# A nanobody against a Microbacteriaceae ATPase, mutation by mutation

The target is an ATPase from Microbacteriaceae, and the sequence here may be just one of its domains. The nanobody covers a mixed patch. On one side is a helix carrying Glu121, Ala124, His125, Gly128, Val129 and Ser132. Beside it lie strand residues Trp55, Arg58 and Tyr60, and loops that bring in Phe35, Thr37 and Arg83. The surface is therefore greasy and aromatic in places, with positive charge at one edge and a negative charge, Glu121, at another.

The structures are computed models, and whether each mutation helps or hurts binding is likewise a computed prediction that no experiment has checked.

Target sequence: MLEDLVVTSTVEIDASAERVWAVVTDPEAAREYLFGTNLDADWTVGGALRWSGEWQGRPYEDHGTVLEIDPPRRLVHTHFSPRRTSGLEPDDHHTLTWTLEGSSDGPTTLSLSQDNNATPESAAHAKGVWDSLVAKVKEIAERA

Starting nanobody sequence: EVQLVESGGGLVQAGGSLRLSCVASGIIVGENTMAWYRQPPGNERDWVATIMREWTFYADSVKGRFTVSRDNAKNTLYLQMNSLEPEDTATYYCWDDDTDIWGQGTLVTVSS

In silico complex, binder last:
Amino acid sequence: MLEDLVVTSTVEIDASAERVWAVVTDPEAAREYLFGTNLDADWTVGGALRWSGEWQGRPYEDHGTVLEIDPPRRLVHTHFSPRRTSGLEPDDHHTLTWTLEGSSDGPTTLSLSQDNNATPESAAHAKGVWDSLVAKVKEIAERA
Amino acid sequence: EVQLVESGGGLVQAGGSLRLSCVASGIIVGENTMAWYRQPPGNERDWVATIMREWTFYADSVKGRFTVSRDNAKNTLYLQMNSLEPEDTATYYCWDDDTDIWGQGTLVTVSS
């Protein structure tokens, strides 16, 4: 099953889980670690997530729903992009799982997993992007 | 119909440079997330680099040596490969994430 292709990006952050959680859920920080994408989020179970922006005059908007949220340890949400127009599956949805592990003083191990990667090739691409994302979260969280 | 055509492969000595091109039709290169992959002889296809909007991402094995870029006027994706090593020998493919279309590949052989 294609849903079995899961990629995980992991980084050790010299900050508390509460600090890392604040970065992950802050729309201003998210604009930075989401490569310029704006995040509008309702951080409750069933809450809506919207990622939006514009590139070369073309707007884009992705959508998701919060499935689980347990601050400061665990966030699970969906993501889909209507922009993918391959004519393949109309709801290429991913489930993303964020976990923050460690003591209350740090360090924190941040992991981000994405399921439903259609091929090993697309999985490798996604992991490369998510590795960069979690590295940016680390950079932001470690700022004095 | 979407079509991607790679070119620029060939034989090069270690330490040399090549620039690969991927000319696209049926998509607008500047708007899509696109990537380069490579398949060494007898091996699996490996991810090399991705360009997404203004951002670029690279596999560790090529970071600092390879640069992905694009020329929107020519609707072309590029891979500049510097400081080539024999381990870079592979067929290189371009790929469009939005449509999941692959090019035919271009062979790069790096001799020691």

Residues are numbered sequentially along each chain, not by an antibody scheme. Both proteins have a Trp55, so the text always says whose is meant. Each mutant is compared with the parent, meaning the best design so far; the starting nanobody is the first parent.

1. The first mutant is R53L + W55V, both in CDR2. In the parent, the binder's Arg53 hydrogen-bonds to the backbone of Phe35 and to Thr37, and lies against the target's Trp55 and Tyr60. The binder's Trp55 also hydrogen-bonds to the backbone of Phe35 and rests on that residue. In silico, R53L + W55V should lower affinity for the target, so the parent stays. Leu53 still touches Trp55 and Tyr60, and Val55 still touches Phe35, but the hydrogen bonds from both positions are gone. Binder Met52 also leaves Phe35, while binder Asn72 gains a hydrogen bond to Gln56. The lost polar contacts probably matter, though the pair cannot show which mutation costs more.

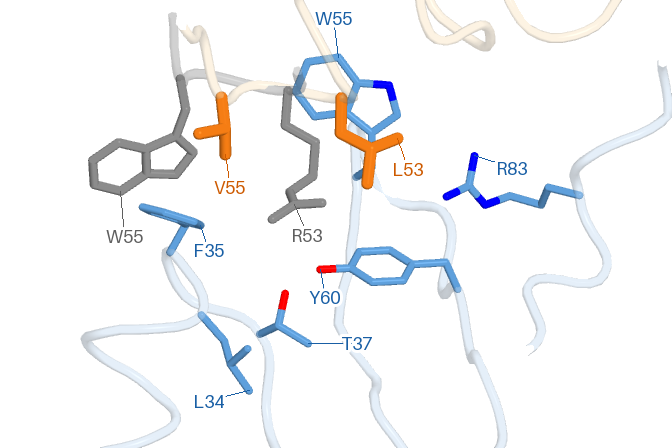
Close-up of R53L + W55V, with the old side chains in gray, the new ones in orange and target residues, including Phe35, Thr37, Trp55 and Tyr60, in blue. Each close-up shows one of several predicted models, with close polar atoms joined by dashes; the discussion ignores those that don't recur across predictions.

2. Next comes F57N, also in CDR2. Phe57 sits in a largely greasy spot, against the target's Phe35, Val129 and Ser132. Record for F57N. Predicted outcome: large loss of affinity. The parent is unchanged. The model does not settle on a reliable placement for Asn57, so its contacts cannot be read. A plausible reason is polarity: asparagine is smaller and polar, a poor substitute for an aromatic ring beside Phe35 and Val129.

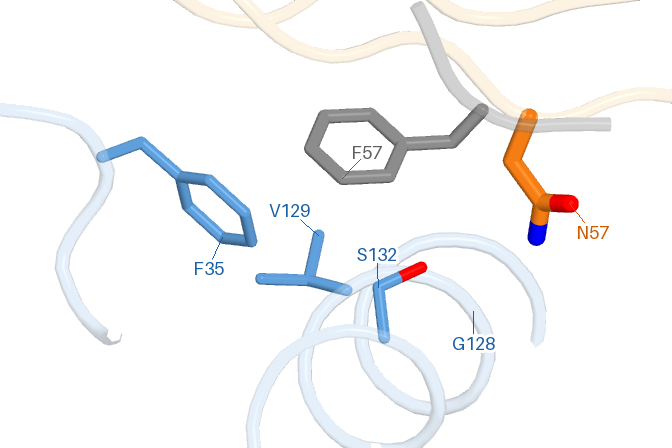
Close-up of F57N beside target residues Phe35, Gly128, Val129 and Ser132.

3. This mutant pairs R53L with D97E in CDR3. Arg53 has the contacts described above, and Asp97 forms a salt bridge with the target's Arg84. R53L + D97E leaves the predicted hold of the binder on the target, versus the parent, looser, and neither mutation is kept. Glu97 keeps the salt bridge and adds a hydrogen bond to His125. Elsewhere, Asn72 hydrogen-bonds to Gln56, and the backbone of binder Asp98 to Ser86. Leu53 keeps its contact with Trp55 and Tyr60 but has no hydrogen bonds. Their loss may outweigh the gains, although D97E could contribute to the result.

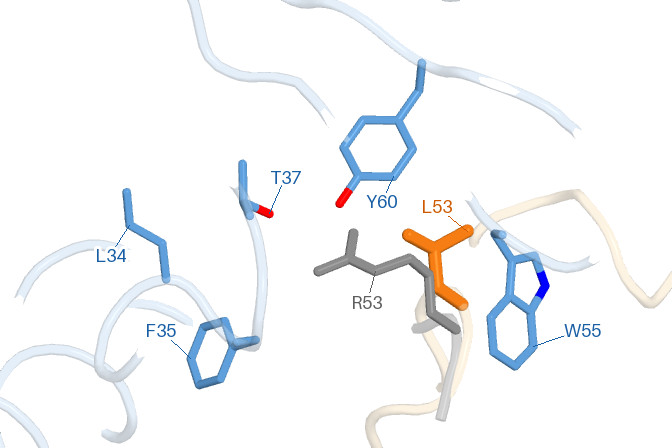
Close-up of R53L, with target residues Leu34, Phe35, Thr37, Trp55 and Tyr60.

4. E31L changes a charged residue in CDR1. Glu31 forms a salt bridge with the target's Arg58, and its backbone hydrogen-bonds to Arg83. E31L is predicted to be a gain for binding, and it is carried forward in the new parent. Leu31 now rests against Gln56, and both earlier interactions disappear. The contact list alone would not suggest an improvement. One possible reason is that a charged side chain must give up water to bind, a cost that leucine largely avoids.

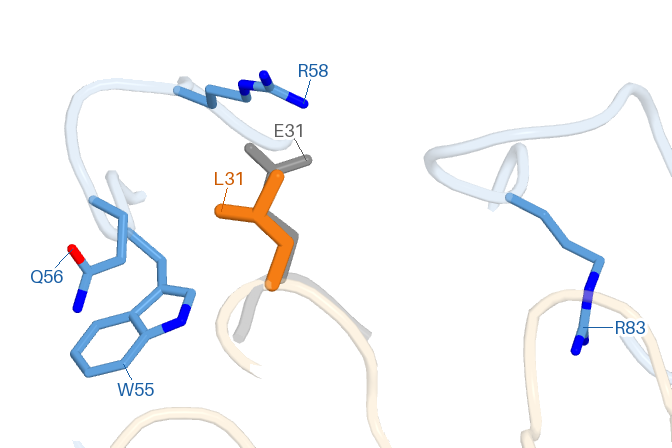
Close-up of E31L, with target residues Trp55, Gln56, Arg58 and Arg83.

5. G30A tests the neighboring CDR1 position. Gly30 has no side chain to offer, but its backbone hydrogen-bonds to the target's Trp55. After G30A, the binder is predicted to hold on to the target about as tightly as the parent does, and Gly30 is retained. Ala30 makes the same backbone hydrogen bond. The added methyl group is small and finds no new partner, which fits the lack of change.

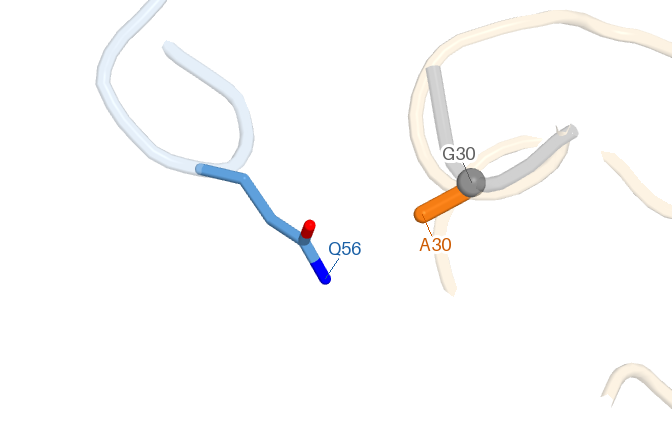
Close-up of G30A, with target residue Gln56.

6. A35P falls at the end of CDR1, where Ala35 has no steady contact with the target. In silico, A35P should lower affinity for the target by a large margin, so Ala35 stays. Yet Pro35 touches His125, binder Ile28 meets Arg58, Leu31 reaches the target's Trp55, and Glu54 hydrogen-bonds to that same tryptophan. The one listed loss is Gly30's backbone hydrogen bond to Trp55. These contacts do not explain so large a drop. Proline is unusually rigid, so it may strain the binder itself.

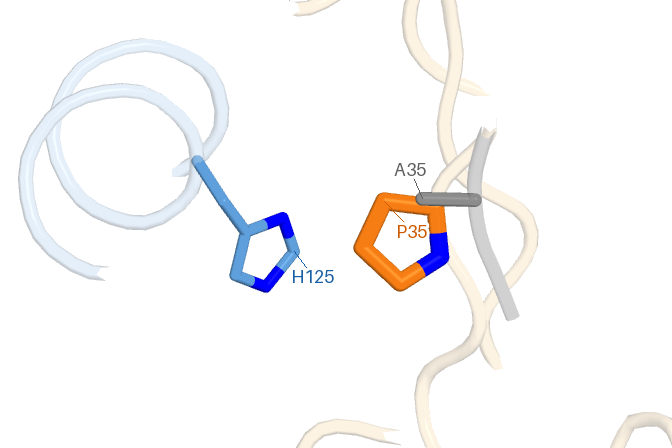
Close-up of A35P beside target residue His125.

7. G30S returns to position 30, where the parent's glycine offers only its backbone hydrogen bond to the target's Trp55. Record for G30S. Predicted outcome: no change in affinity. Glycine remains in the parent. Ser30 keeps the backbone bond and adds a hydrogen bond to Gln56. That extra bond brings no predicted benefit, perhaps because both polar groups could already bond with water.

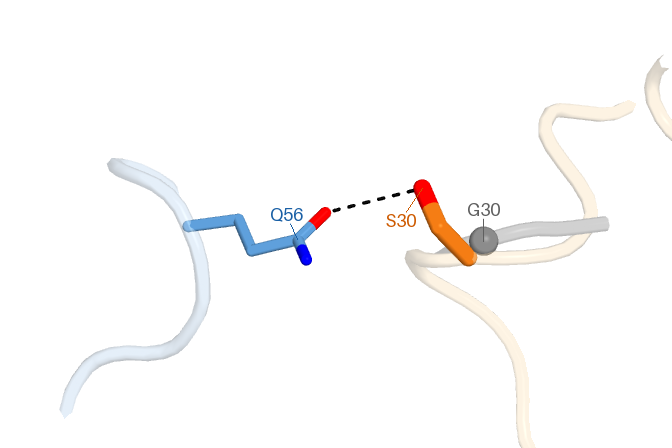
Close-up of G30S, with target residue Gln56.

8. M52L swaps one greasy CDR2 side chain for another. Met52 lies against the target's Phe35. M52L leaves the predicted hold of the binder on the target, versus the parent, as it was, and methionine is retained. Leu52 has no steady contact with the target, so the touch on Phe35 is lost without a visible penalty. Met52 probably contributes little here.

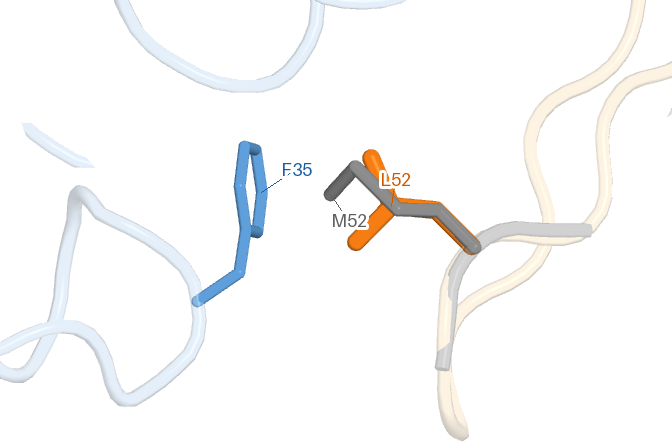
Close-up of M52L beside target residue Phe35.

9. R53K keeps the positive charge at position 53 but changes the group that carries it. Arg53 hydrogen-bonds to the backbone of Phe35 and to Thr37, and rests on the target's Trp55 and Tyr60. R53K is predicted to be a large loss for binding, so arginine stays. Lys53 keeps the bond to Phe35 and the contact with Trp55, and gains a hydrogen bond to Tyr60. It loses Thr37, and the binder's own Trp55 drops its hydrogen bond to the backbone of Phe35. Charge alone does not seem to be enough; lysine's single amine offers fewer hydrogen-bonding options than arginine's larger head group.

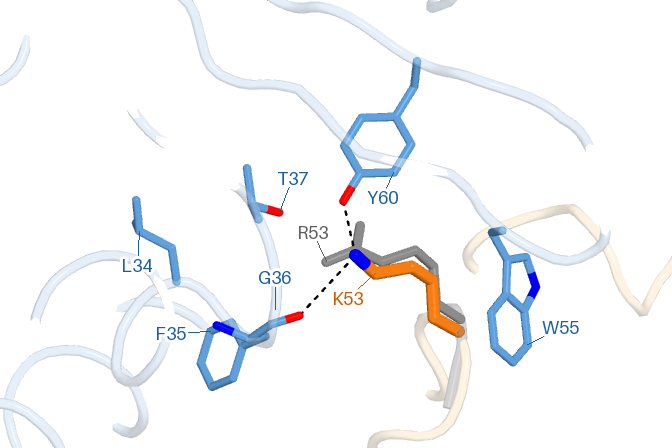
Close-up of R53K, with target residues Leu34, Phe35, Gly36, Thr37, Trp55 and Tyr60.

10. L31E + N32R puts two charged residues side by side in CDR1. The parent's Leu31 rests on Gln56, while Asn32 has no steady contact with the target. After L31E + N32R, the binder is predicted to hold on to the target more loosely than the parent does, and both mutations are dropped. Glu31 regains its salt bridge with Arg58 and lies against it, while Arg32 finds no steady partner. This agrees with the earlier preference for leucine over glutamate at position 31, but Arg32 may share responsibility.

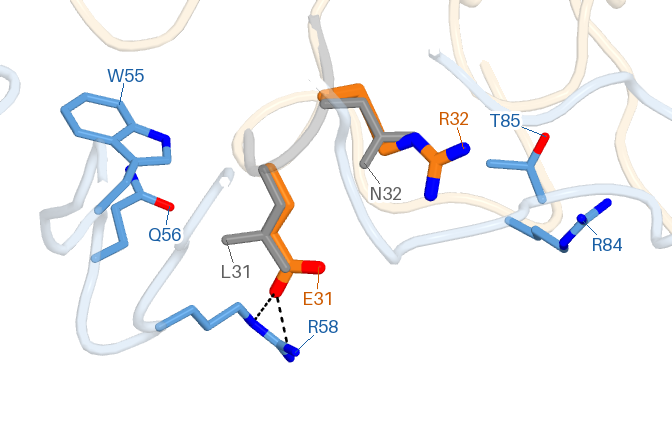
Close-up of L31E + N32R, with target residues Trp55, Gln56, Arg58, Arg84 and Thr85.

11. R53Y tries an aromatic side chain in place of Arg53, with its hydrogen bonds to Phe35's backbone and Thr37 and its contacts with the target's Trp55 and Tyr60. In silico, R53Y should lower affinity for the target substantially, and the parent keeps arginine. Tyr53 still lies against Trp55 and Tyr60 but makes neither hydrogen bond. The whole binder also shifts: Met52 leaves Phe35, and Asn72 gains a hydrogen bond to Gln56. Aromatic contact apparently cannot replace arginine's polar reach.

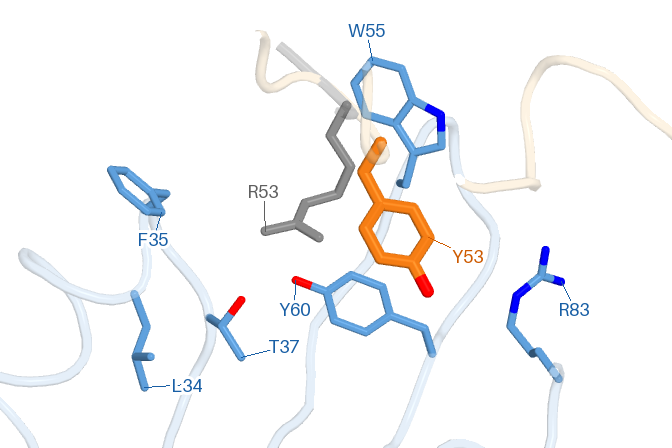
Close-up of R53Y, with target residues Leu34, Phe35, Thr37, Trp55, Tyr60 and Arg83.

12. E54Y places a large ring at the next CDR2 position, where Glu54 lies against the target's Trp55. Record for E54Y. Predicted outcome: large loss of affinity. Glutamate therefore stays. The model gives no dependable position for Tyr54, so no new contacts can be described. Tyrosine is bulkier than glutamate and may not fit, but that remains a guess.

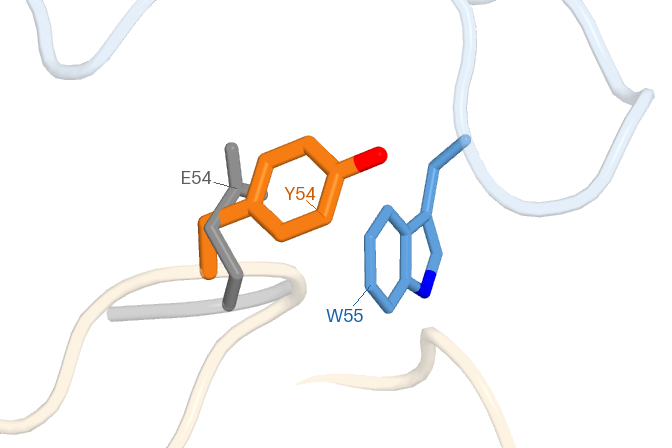
Close-up of E54Y, laid onto the earlier design's pose, with target residue Trp55.

13. L31I + W55Y joins a change in CDR1 to one in CDR2. Leu31 touches Gln56; the binder's Trp55 hydrogen-bonds to the backbone of Phe35 and rests on it. L31I + W55Y leaves the predicted hold of the binder on the target, versus the parent, tighter, and both mutations are carried forward. Ile31 touches Arg58 as well as Gln56. Tyr55 still rests on Phe35, though without the hydrogen bond. The wider contact of Ile31 may help, but the two effects are not separated.

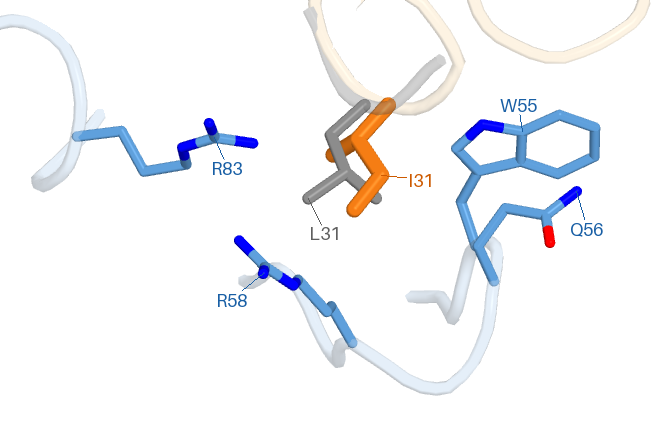
Close-up of L31I, with target residues Trp55, Gln56, Arg58 and Arg83.

14. N32L + F57K revisits two positions. Asn32 makes only marginal contact with Arg83, while Phe57 sits against Phe35, Val129 and Ser132. N32L + F57K is predicted to be a large loss for binding, and neither mutation enters the parent. Neither new side chain is placed reliably. Lysine's charge is a likely mismatch for the greasy surroundings of position 57, as asparagine's polarity may have been, though N32L could also play a part.

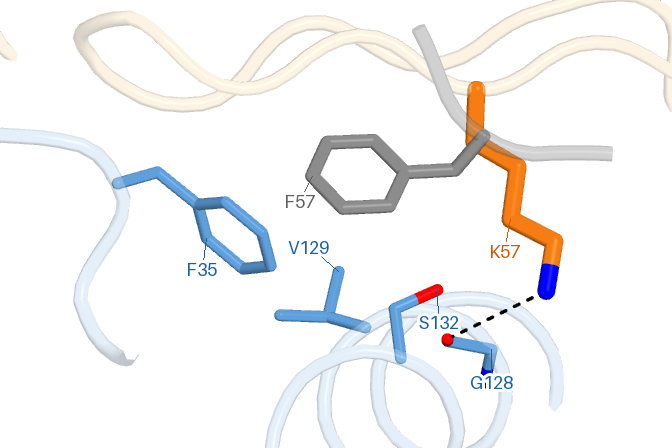
Close-up of F57K, with target residues Phe35, Gly128, Val129 and Ser132.

15. M34L is a conservative change in CDR1, at a position with no steady contact with the target. After M34L, the binder is predicted to hold on to the target about as tightly as the parent does, and Met34 is retained. Leu34 makes no steady contact either. Swapping one greasy side chain for another away from the target gives little reason to expect a difference.

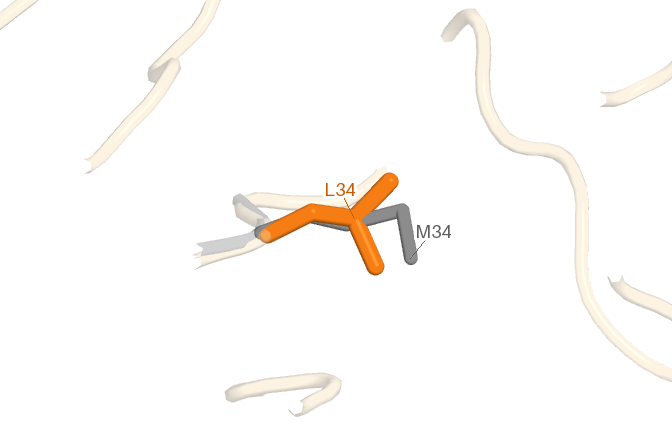
Close-up of M34L, with no target residue close enough to be drawn.

16. D97Y replaces a charged CDR3 residue with an aromatic one. Asp97 forms a salt bridge with the target's Arg84. In silico, D97Y should raise affinity for the target, and it joins the parent. Tyr97 lies against His125, and Arg53 gains a hydrogen bond to Tyr60. The cost is the salt bridge to Arg84, along with the one between binder Asp98 and Arg83. Contact between aromatic rings at His125 may be worth more here than those surface charge pairs.

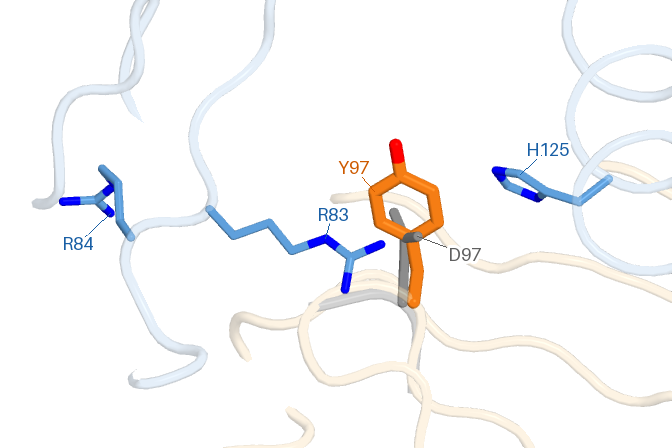
Close-up of D97Y, with target residues Arg83, Arg84 and His125.

The last parent is the best design overall. It differs from the starting nanobody by E31I + W55Y + D97Y, and its predicted affinity is far better.

Final nanobody sequence: EVQLVESGGGLVQAGGSLRLSCVASGIIVGINTMAWYRQPPGNERDWVATIMREYTFYADSVKGRFTVSRDNAKNTLYLQMNSLEPEDTATYYCWDYDTDIWGQGTLVTVSS

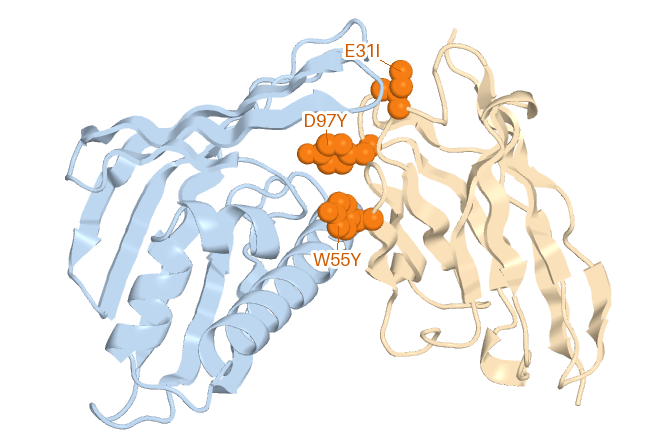
The whole final complex, with the target in pale blue, the binder in pale orange and the side chains that differ from the start as orange spheres.

## What this target wants from a binder

The predictions favor arginine at position 53 above all. Lysine and tyrosine there are each predicted to cost a great deal, and both mutants containing leucine also lose. The useful side chain combines hydrogen bonds to Phe35's backbone and Thr37 with contact against the target's Trp55 and Tyr60. Charge or flat contact alone falls short.

Position 57 wants a greasy, aromatic side chain against Phe35 and Val129. Asparagine does badly there, and lysine appears in another poor mutant, though alongside N32L. Position 54 is best left as glutamate rather than tyrosine, and position 35 should not become proline, even though neither result is well explained by contacts.

At position 31, the predictions favor leucine over glutamate, despite the salt bridge to Arg58. Isoleucine also looks suitable, but it was tested only with W55Y, so the credit for either is unsettled. At position 97, tyrosine against His125 is favored over aspartate's salt bridge. The lesson is to avoid assuming that a visible charge pair near Arg58, Arg83 or Arg84 must pay for itself.

Some positions are forgiving. Alanine or serine at 30 and leucine at 34 or 52 change little. The binder's Tyr37, Arg45 and Trp102 at Glu121, and Trp47, Thr50 and Trp95 around His125, also form much of the modelled interface. None of them was varied, so their importance is plausible but untested, and keeping them is the cautious choice.